Designing a minibinder against a class-II aminoacyl-tRNA synthetase domain protein

The target is an aminoacyl-transfer RNA synthetases class-II family profile domain-containing protein from the Microgenomates group.

Target sequence: MIQSFFLKSIRQYFWSKKFTEVEIPYLNPSLPLEPNIYSLKTTWQHKNIDYFLPTSPEFALKNFITKNKRDCFAISHCFRDLENSNSTHTPEFLMLEWYEINKNLNDLQISVQNFVNHFLPKLKFKNIKIKETNFDNEPNFNQYFLNKIEPNLLHDCGIFITGYPAFLSPLAKPKFDEINNFSERSECEASKPEGSEYRKNLFMNRISNRFELYINGIEIANGCEENRDSNSITKSFLQEQEYRLKNQLPLHPISPNFAKMCSGIPPCSGIGVGIKRLLRIINDHGIRF

Starting binder sequence: MTREEFEEELEVLLKKVSPRNAEQLRIQGKWFLNTLEHEEGDEEDIKEAYELAKQLIERVARS

Here is the predicted structure of the unmutated complex.
Amino acid sequence: MIQSFFLKSIRQYFWSKKFTEVEIPYLNPSLPLEPNIYSLKTTWQHKNIDYFLPTSPEFALKNFITKNKRDCFAISHCFRDLENSNSTHTPEFLMLEWYEINKNLNDLQISVQNFVNHFLPKLKFKNIKIKETNFDNEPNFNQYFLNKIEPNLLHDCGIFITGYPAFLSPLAKPKFDEINNFSERSECEASKPEGSEYRKNLFMNRISNRFELYINGIEIANGCEENRDSNSITKSFLQEQEYRLKNQLPLHPISPNFAKMCSGIPPCSGIGVGIKRLLRIINDHGIRF
Amino acid sequence: MTREEFEEELEVLLKKVSPRNAEQLRIQGKWFLNTLEHEEGDEEDIKEAYELAKQLIERVARS
């Protein structure tokens, strides 16, 4: 299968399901500030205006949803600097991203499984849940992932990984621990929780309503139930910019418009798929799957 | 807040912060001024965006 036919097939798949294709502006005055996602900058020299190349179609798709409240998708080039995983020779990649209105994470997982099985009809899927919830910081999580998750990424099937810590995914809807929910009710009005680190750090122990999909050890997709809490999103952006300032990392402006937009969308779930990665799997393994 | 009022306030703030914090403030200020020229939003939204940038600078200065 060549890329041209693959892109046609992707469009036909989503059009048959009544999704609207959204065009993505490539020159953005600001972007979301997500951990480990760094933008490329360009300048309109004549006007002395800085723009940032999209790291995903997310802003444009969510903007479409605020106005139209419909299922939508985009196919666009995306640009990311300072990749921290297996380094690439180019900062540019082709992404498919779509959003499903009034759908939760489980619904999205079924949807992406159906999408992948359209091209790989024999591919089977398994789930791995991250069981640890108390990560002090990102290196602590990365060590856990390398030691406990990566060895279990089986080949010849799709692996959904769930249970990611919430601080790594500020745009994904957080999930409360059952134990914390139970304690919260019994103590909310009665007393000060002295010495209880869990109550003071409730948000640090939260997990994200997010998954990643791996096929043959390769990350293919990243999906979540969308965060609609503008205050939570704004706080996360301020924390990330503070981190970037301290660590001499690439900066871009913070706009309140993205966080406000997120509070104005209906409940939804969204997912990004690496088009070239998926096409390579289809071409290399399509007979087996 | 007028463009001139914002530019005056920004210039004063730039003199009071470290070179690194000044870089962030210039980035944020440039975005804010461009938003004023091309945005149909009301004055309150624009002021809120400026206060957000100012809060960021104050937080970084404390750490």
């Amino acid at each position: 299968m060549i890329q041209s036919f693959f892109l046609k097939s992707i469009r036909q798949y989503f059009w048959s399901k009544k999704f609207t294709e959204v065009e993505i502006p490539y020159l953005n005055p600001s972007l979301p500030l997500e951990p480990n996602i760094y933008s490329l900058k360009t300048t309109w020299q004549h006007k002395n205006i800085d723009y940032f190349l999209p790291t995903s179609p997310e802003f444009a798709l969510k903007n479409f949803i605020t106005k139209n409240k419909r299922d939508c998708f985009a196919i666009s080039h995306c640009f990311r600097d300072l990749e921290n995983s297996n380094s690439t020779h180019t900062p540019e990649f082709l992404m498919l991203e779509w959003y499903e209105i009034n759908k939760n994470l489980n619904d999205l997982q079924i949807s992406v499984q159906n999408f992948v099985n359209h091209f790989l009809p024999k591919l089977k899927f398994k789930n791995i849940k991250i069981k640890e919830t108390n990560f002090d910081n990102e290196p602590n999580f990365n060590q856990y992932f390398l030691n406990k998750i990566e060895p279990n990424l089986l080949h010849d099937c799709g692996i959904f990984i769930t249970g990611y810590p919430a601080f790594l995914s500020p745009l994904a809807k957080p999930k409360f621990d059952e134990i914390n929910n139970f304690s919260e009710r019994s103590e909310c009005e009665a007393s000060k929780p002295e010495g209880s680190e869990y109550r003071k750090n409730l948000f640090m122990n939260r997990i994200s309503n997010r998954f990643e999909l791996y096929i043959n050890g390769i990350e293919i997709a990243n999906g979540c139930e969308e965060n609609r809490d503008s205050n939570s999103i704004t706080k996360s952006f301020l924390q990330e910019q503070e981190y970037r300032l301290k660590n001499q990392l690439p900066l871009h402006p913070i706009s309140p418009n993205f966080a406000k937009m997120c509070s104005g969308i209906p409940p939804c779930s969204g997912i990004g798929v690496g088009i070239k990665r998926l096409l390579r799997i289809i071409n290399d393994h399509g007979i087996r799957f | 807040m007028t463009r001139e009022e914002f530019e005056e306030e920004l210039e004063v703030l730039l003199k009071k912060v470290s070179p690194r914090n000044a870089e962030q403030l210039r980035i944020q200020g440039k975005w804010f001024l461009n938003t004023l020229e091309h945005e149909e939003g009301d004055e309150e939204d624009i002021k809120e965006a400026y206060e957000l940038a100012k809060q960021l600078i104050e937080r970084v200065a404390r750490s």

Every structure here, and every gain, loss or tie, is a computed estimate rather than a measurement.

Problem 1. What happens when the starting binder changes E to M at position 23 and Q to W at 28, in helix 2, and L to N at 56, in helix 3? Solution: The mutant underperforms in silico. Neither it nor the starting design is placed reliably on the target, so contacts cannot explain why. The start remains the current lead.

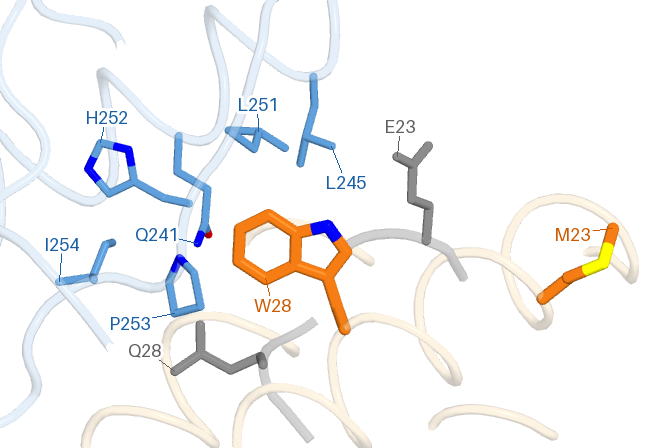
Binder substitutions Q to W at 28 and E to M at 23 near target Q241, L245 and L251 to I254, with old side chains gray, new ones orange and target residues blue. The close-ups each come from a single predicted structure, whose polar contacts are dashed; the description keeps to bonds found in a majority of the models.

Problem 2. How does helix 2 respond to R to K at position 20, E to A at 23 and N to R at 34? Solution: The combination is predicted to weaken binding and is dropped. The binder's placement is still too uncertain to interpret.

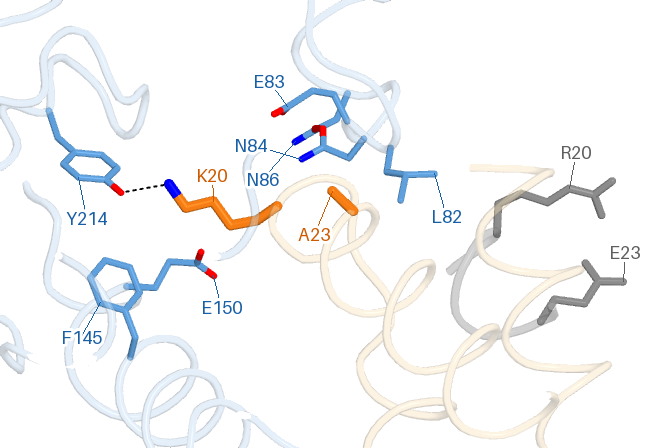
R to K at 20 and E to A at 23, with the old binder overlaid on the new pose near target L82, E83, N84 and F145.

Problem 3. What about R to Y at position 20, L to N at 56 and V to Y at 60? Solution: This mutant underperforms the start in silico and is set aside. Again there is no trustworthy binding geometry from which to draw a reason.

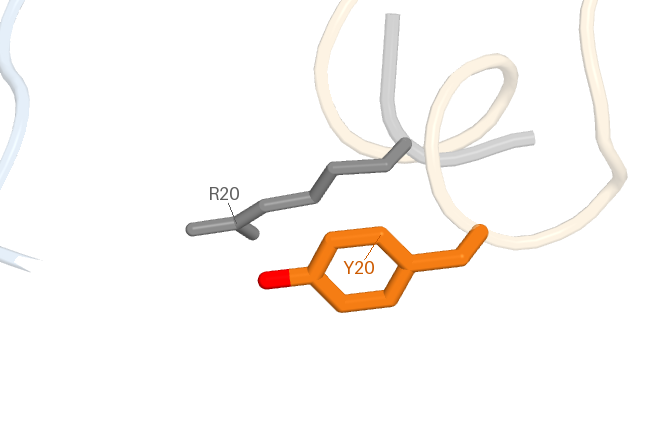
R to Y at 20, with the old binder overlaid on the new pose and no target residue close enough to draw.

Problem 4. What does one extra methylene do, with N to Q at position 34 in helix 2? Solution: It is predicted to strengthen binding greatly, and the mutant becomes the current lead. The binder now has a credible placement, with Q34 resting against I49 on a target strand. The longer side chain may reach that strand more easily, though so modest a contact hardly explains so large a gain.

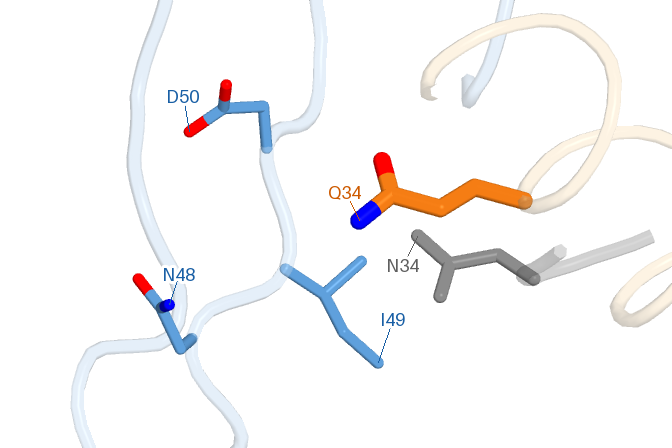
N to Q at 34 beside target N48, I49 and D50.

Problem 5. What follows from W to Y at position 31, in helix 2? Solution: The mutant underperforms in silico, so W31 stays. Tryptophan hydrogen-bonds to target D50 and lies against F52, L251, H252 and P253. Tyrosine keeps the bond and touches D50, F52 and P253, but loses L251 and H252, while binder Q28 picks up P253. The larger indole probably spans the target's strand and loop better than a single ring.

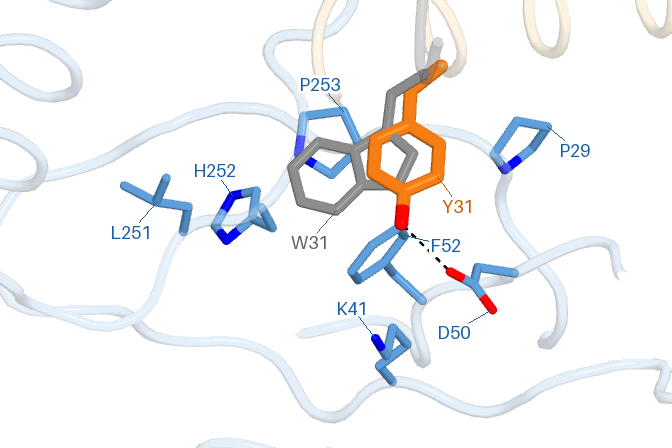
W to Y at 31 among target D50, F52, L251, H252 and P253.

Problem 6. One turn further along, what is the effect of T to S at position 35? Solution: The two designs are about level in silico, and the current lead keeps T35. Serine still touches target P29 and P256 and hydrogen-bonds to S30. It gives up threonine's bond to the P29 backbone and its close fit against S30, which apparently matter little.

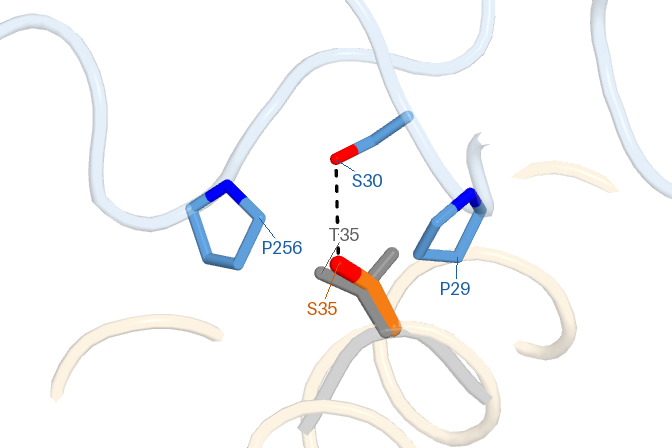
T to S at 35 beside target P29, S30 and P256.

Problem 7. How does helix 2 fare with Q to R at position 24, L to I at 25 and H to Y at 38? Solution: The mutant outperforms in silico and takes over as the current lead. R24 keeps glutamine's contacts with target L245 and L251 and adds a hydrogen bond to the L249 backbone, a job suited to a long donor side chain. I25 still meets target L245, and Y38 still meets P29. In helix 3, binder L56 shifts from target L238 to L245, R59 settles against E242, and S63 leaves K246. The new bond may help, but no substitution can be credited alone.

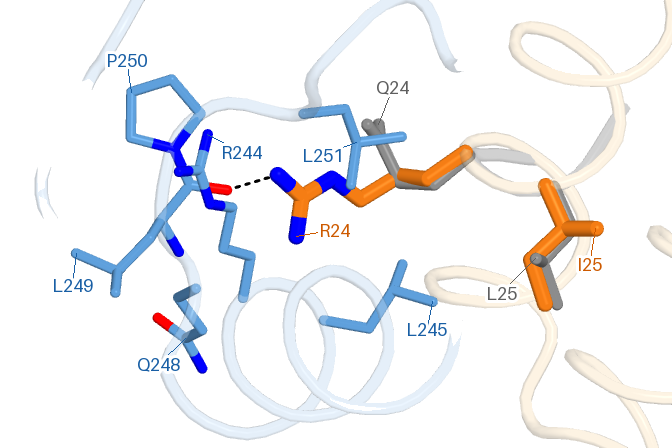
Q to R at 24 and L to I at 25 near target L245, Q248, L249 and L251.

Problem 8. What comes of Q to L at position 28, Q to N at 34 and, in helix 3, Q to A at 55? Solution: Predicted binding weakens sharply, and the mutant is discarded. Its placement becomes unreliable. In the current lead, Q28 hydrogen-bonds to target Q241 and the I254 backbone, which a leucine side chain cannot do. Q34, which only grazes target N48, I49 and D50, reverts to the starting residue, and Q55 had rested on L238. Any of these changes could contribute.

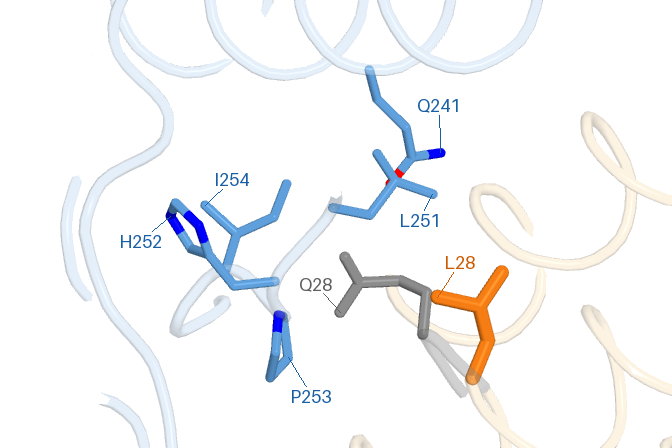
Q to L at 28 near target Q241, P253 and I254.

Problem 9. And Q to K at position 34, L to F at 36 and R to K at 59? Solution: The mutant underperforms by a wide margin in silico, leaving the current lead in place. K34 only brushes the target, and F36 loses leucine's contact with P256. K59 keeps arginine's contact with target L238 and salt bridge to E242, adding another to E187. Binder R24, Q28 and W31 gain contacts with target Q248, L251 and K41 respectively, but Q28 lets go of I254 and W31 of L251. A disturbed grip on this loop may outweigh the additions.

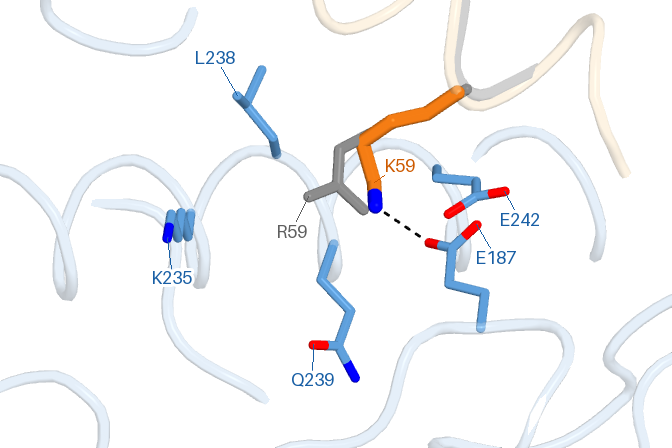
R to K at 59 near target E187, L238 and E242.

Problem 10. What does Q to A at position 55 do by itself? Solution: It is predicted to weaken binding greatly and is not kept. Alanine touches target L238 as glutamine does, so the local contact offers no explanation. Elsewhere, binder A49 meets target P256, and Q28 loses its hydrogen bond to the I254 backbone. The cost may therefore be indirect, through a shift in how the binder sits.

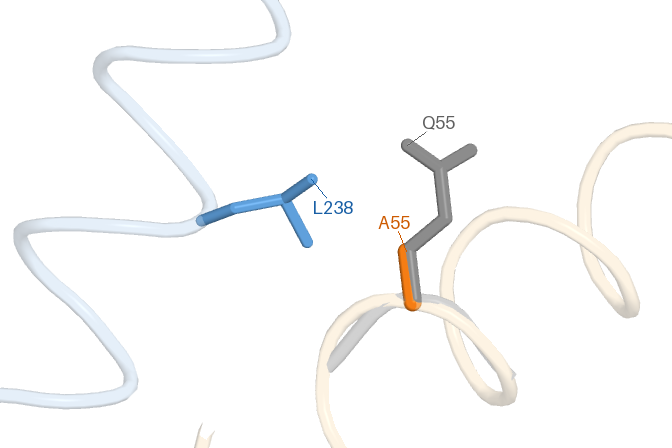
Q to A at 55 beside target L238.

Problem 11. What if helix 2 takes R to H at position 20, N to W at 21, I to Y at 25 and F to V at 32? Solution: The mutant falls far behind in silico, and the current lead stands. No dependable complex emerges. Previously, R20 hydrogen-bonded to target Q248, N21 skimmed L245, I25 leaned on L245, and F32 covered I254 and P256. Large rings might crowd L245 and valine might leave a gap, but these effects cannot be separated.

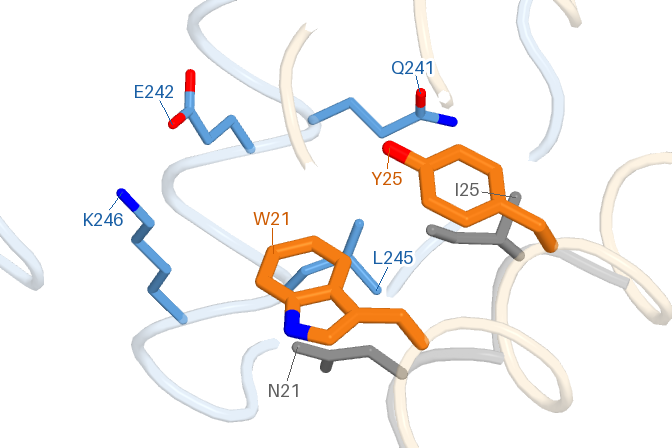
N to W at 21 and I to Y at 25 near target Q241, E242, L245 and K246.

Problem 12. What results from R to Y at position 20, W to F at 31, Y to F at 38 and R to T at 59? Solution: Much weaker binding is predicted, and none of these is retained. The model no longer places the binder with confidence. Phenylalanine cannot make W31's hydrogen bond to target D50, and threonine cannot make R59's salt bridge to E242. Both are plausible costs, though the residues contacting target Q248 and P29 change too.

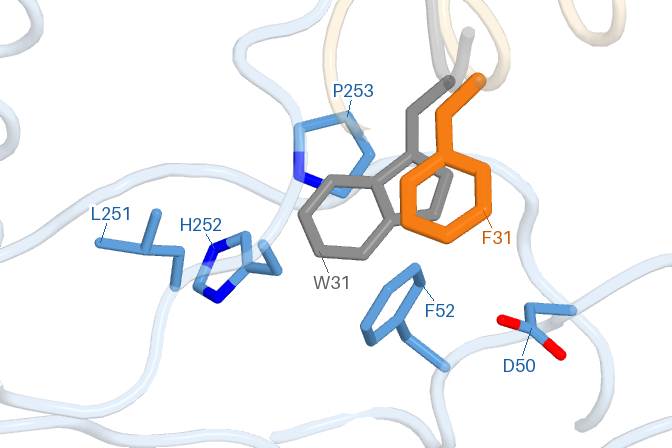
W to F at 31 among target D50, F52, L251, H252 and P253.

Problem 13. What is the outcome of T to S at position 35, E to D at 39, Y to L at 50 and Q to A at 55? Solution: The mutant outperforms in silico, and all four substitutions enter the current lead. The contacts do not show why. S35 keeps target P29, P256 and the S30 hydrogen bond, but loses the bond to the P29 backbone. The shorter D39 loses glutamate's hydrogen bond to target N257, position 50 has no consistent target contact before or after, and A55 still touches L238. A55 was costly alone, so its effect seems to depend on the surrounding sequence.

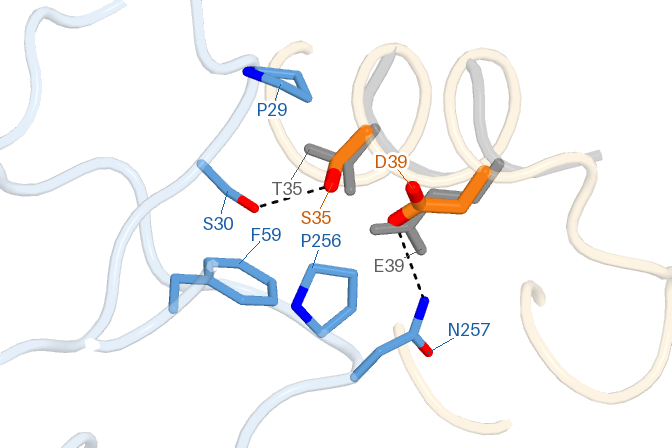
T to S at 35 and E to D at 39 near target P29, S30, P256 and N257.

Problem 14. What happens on removing a hydroxyl, with S to A at position 35? Solution: Predicted binding is essentially unchanged, and the current lead keeps S35. Alanine loses the hydrogen bond to target S30 but still fits against P29 and P256. As with threonine and serine, fitting between these prolines seems to count for more than hydrogen bonding.

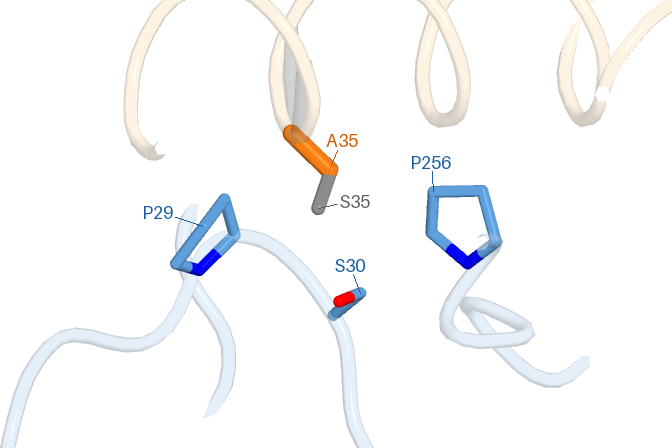
S to A at 35 beside target P29, S30 and P256.

The best design is mutant 13, which carries the substitutions of mutants 4, 7 and 13. It far outperforms the start in silico and has a confidently modelled interface.

Final binder sequence: MTREEFEEELEVLLKKVSPRNAERIRIQGKWFLQSLEYDEGDEEDIKEALELAKALIERVARS

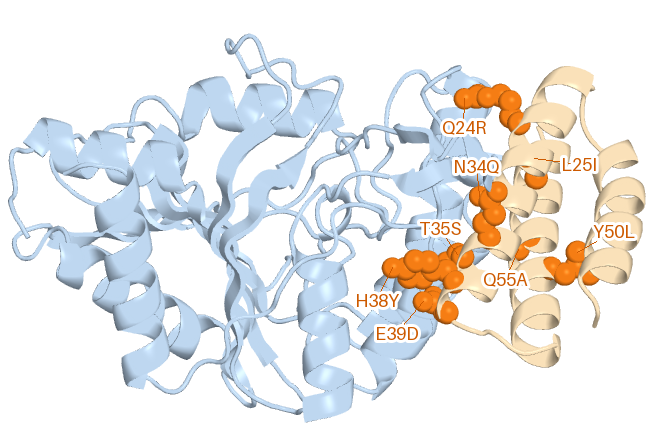
The final complex, with the target pale blue, the binder pale orange and side chains that differ from the start as orange spheres.

What does this target want? The predictions favor a binder whose helix 2 lies along the target loop from Q248 to P256 and reaches the strand bearing I49, D50 and F52. Single substitutions support tryptophan over tyrosine at binder position 31, where it bridges strand and loop, and glutamine over asparagine at 34. Position 35 accepts a small side chain, polar or not.

Other preferences are inferred from contacts and combined substitutions. The models favor hydrogen-bonding side chains at binder positions 24 and 28, with R24 reaching the target's L249 backbone and Q28 reaching Q241 and the I254 backbone. Binder R20 lies beside target Q248. Hydrophobic I25 and L56 cover target L245, F32 and L36 cover P256, and aromatic Y38 meets P29 and Y51. In helix 3, positively charged R59 pairs with target E242.

The predictions disfavor a smaller ring at binder position 31 and changes that loosen Q28's hold on the target backbone. Bulky aromatics at 21 and 25 are suspect, though tested only in combination, and alanine at 55 is favored only alongside the other substitutions of mutant 13.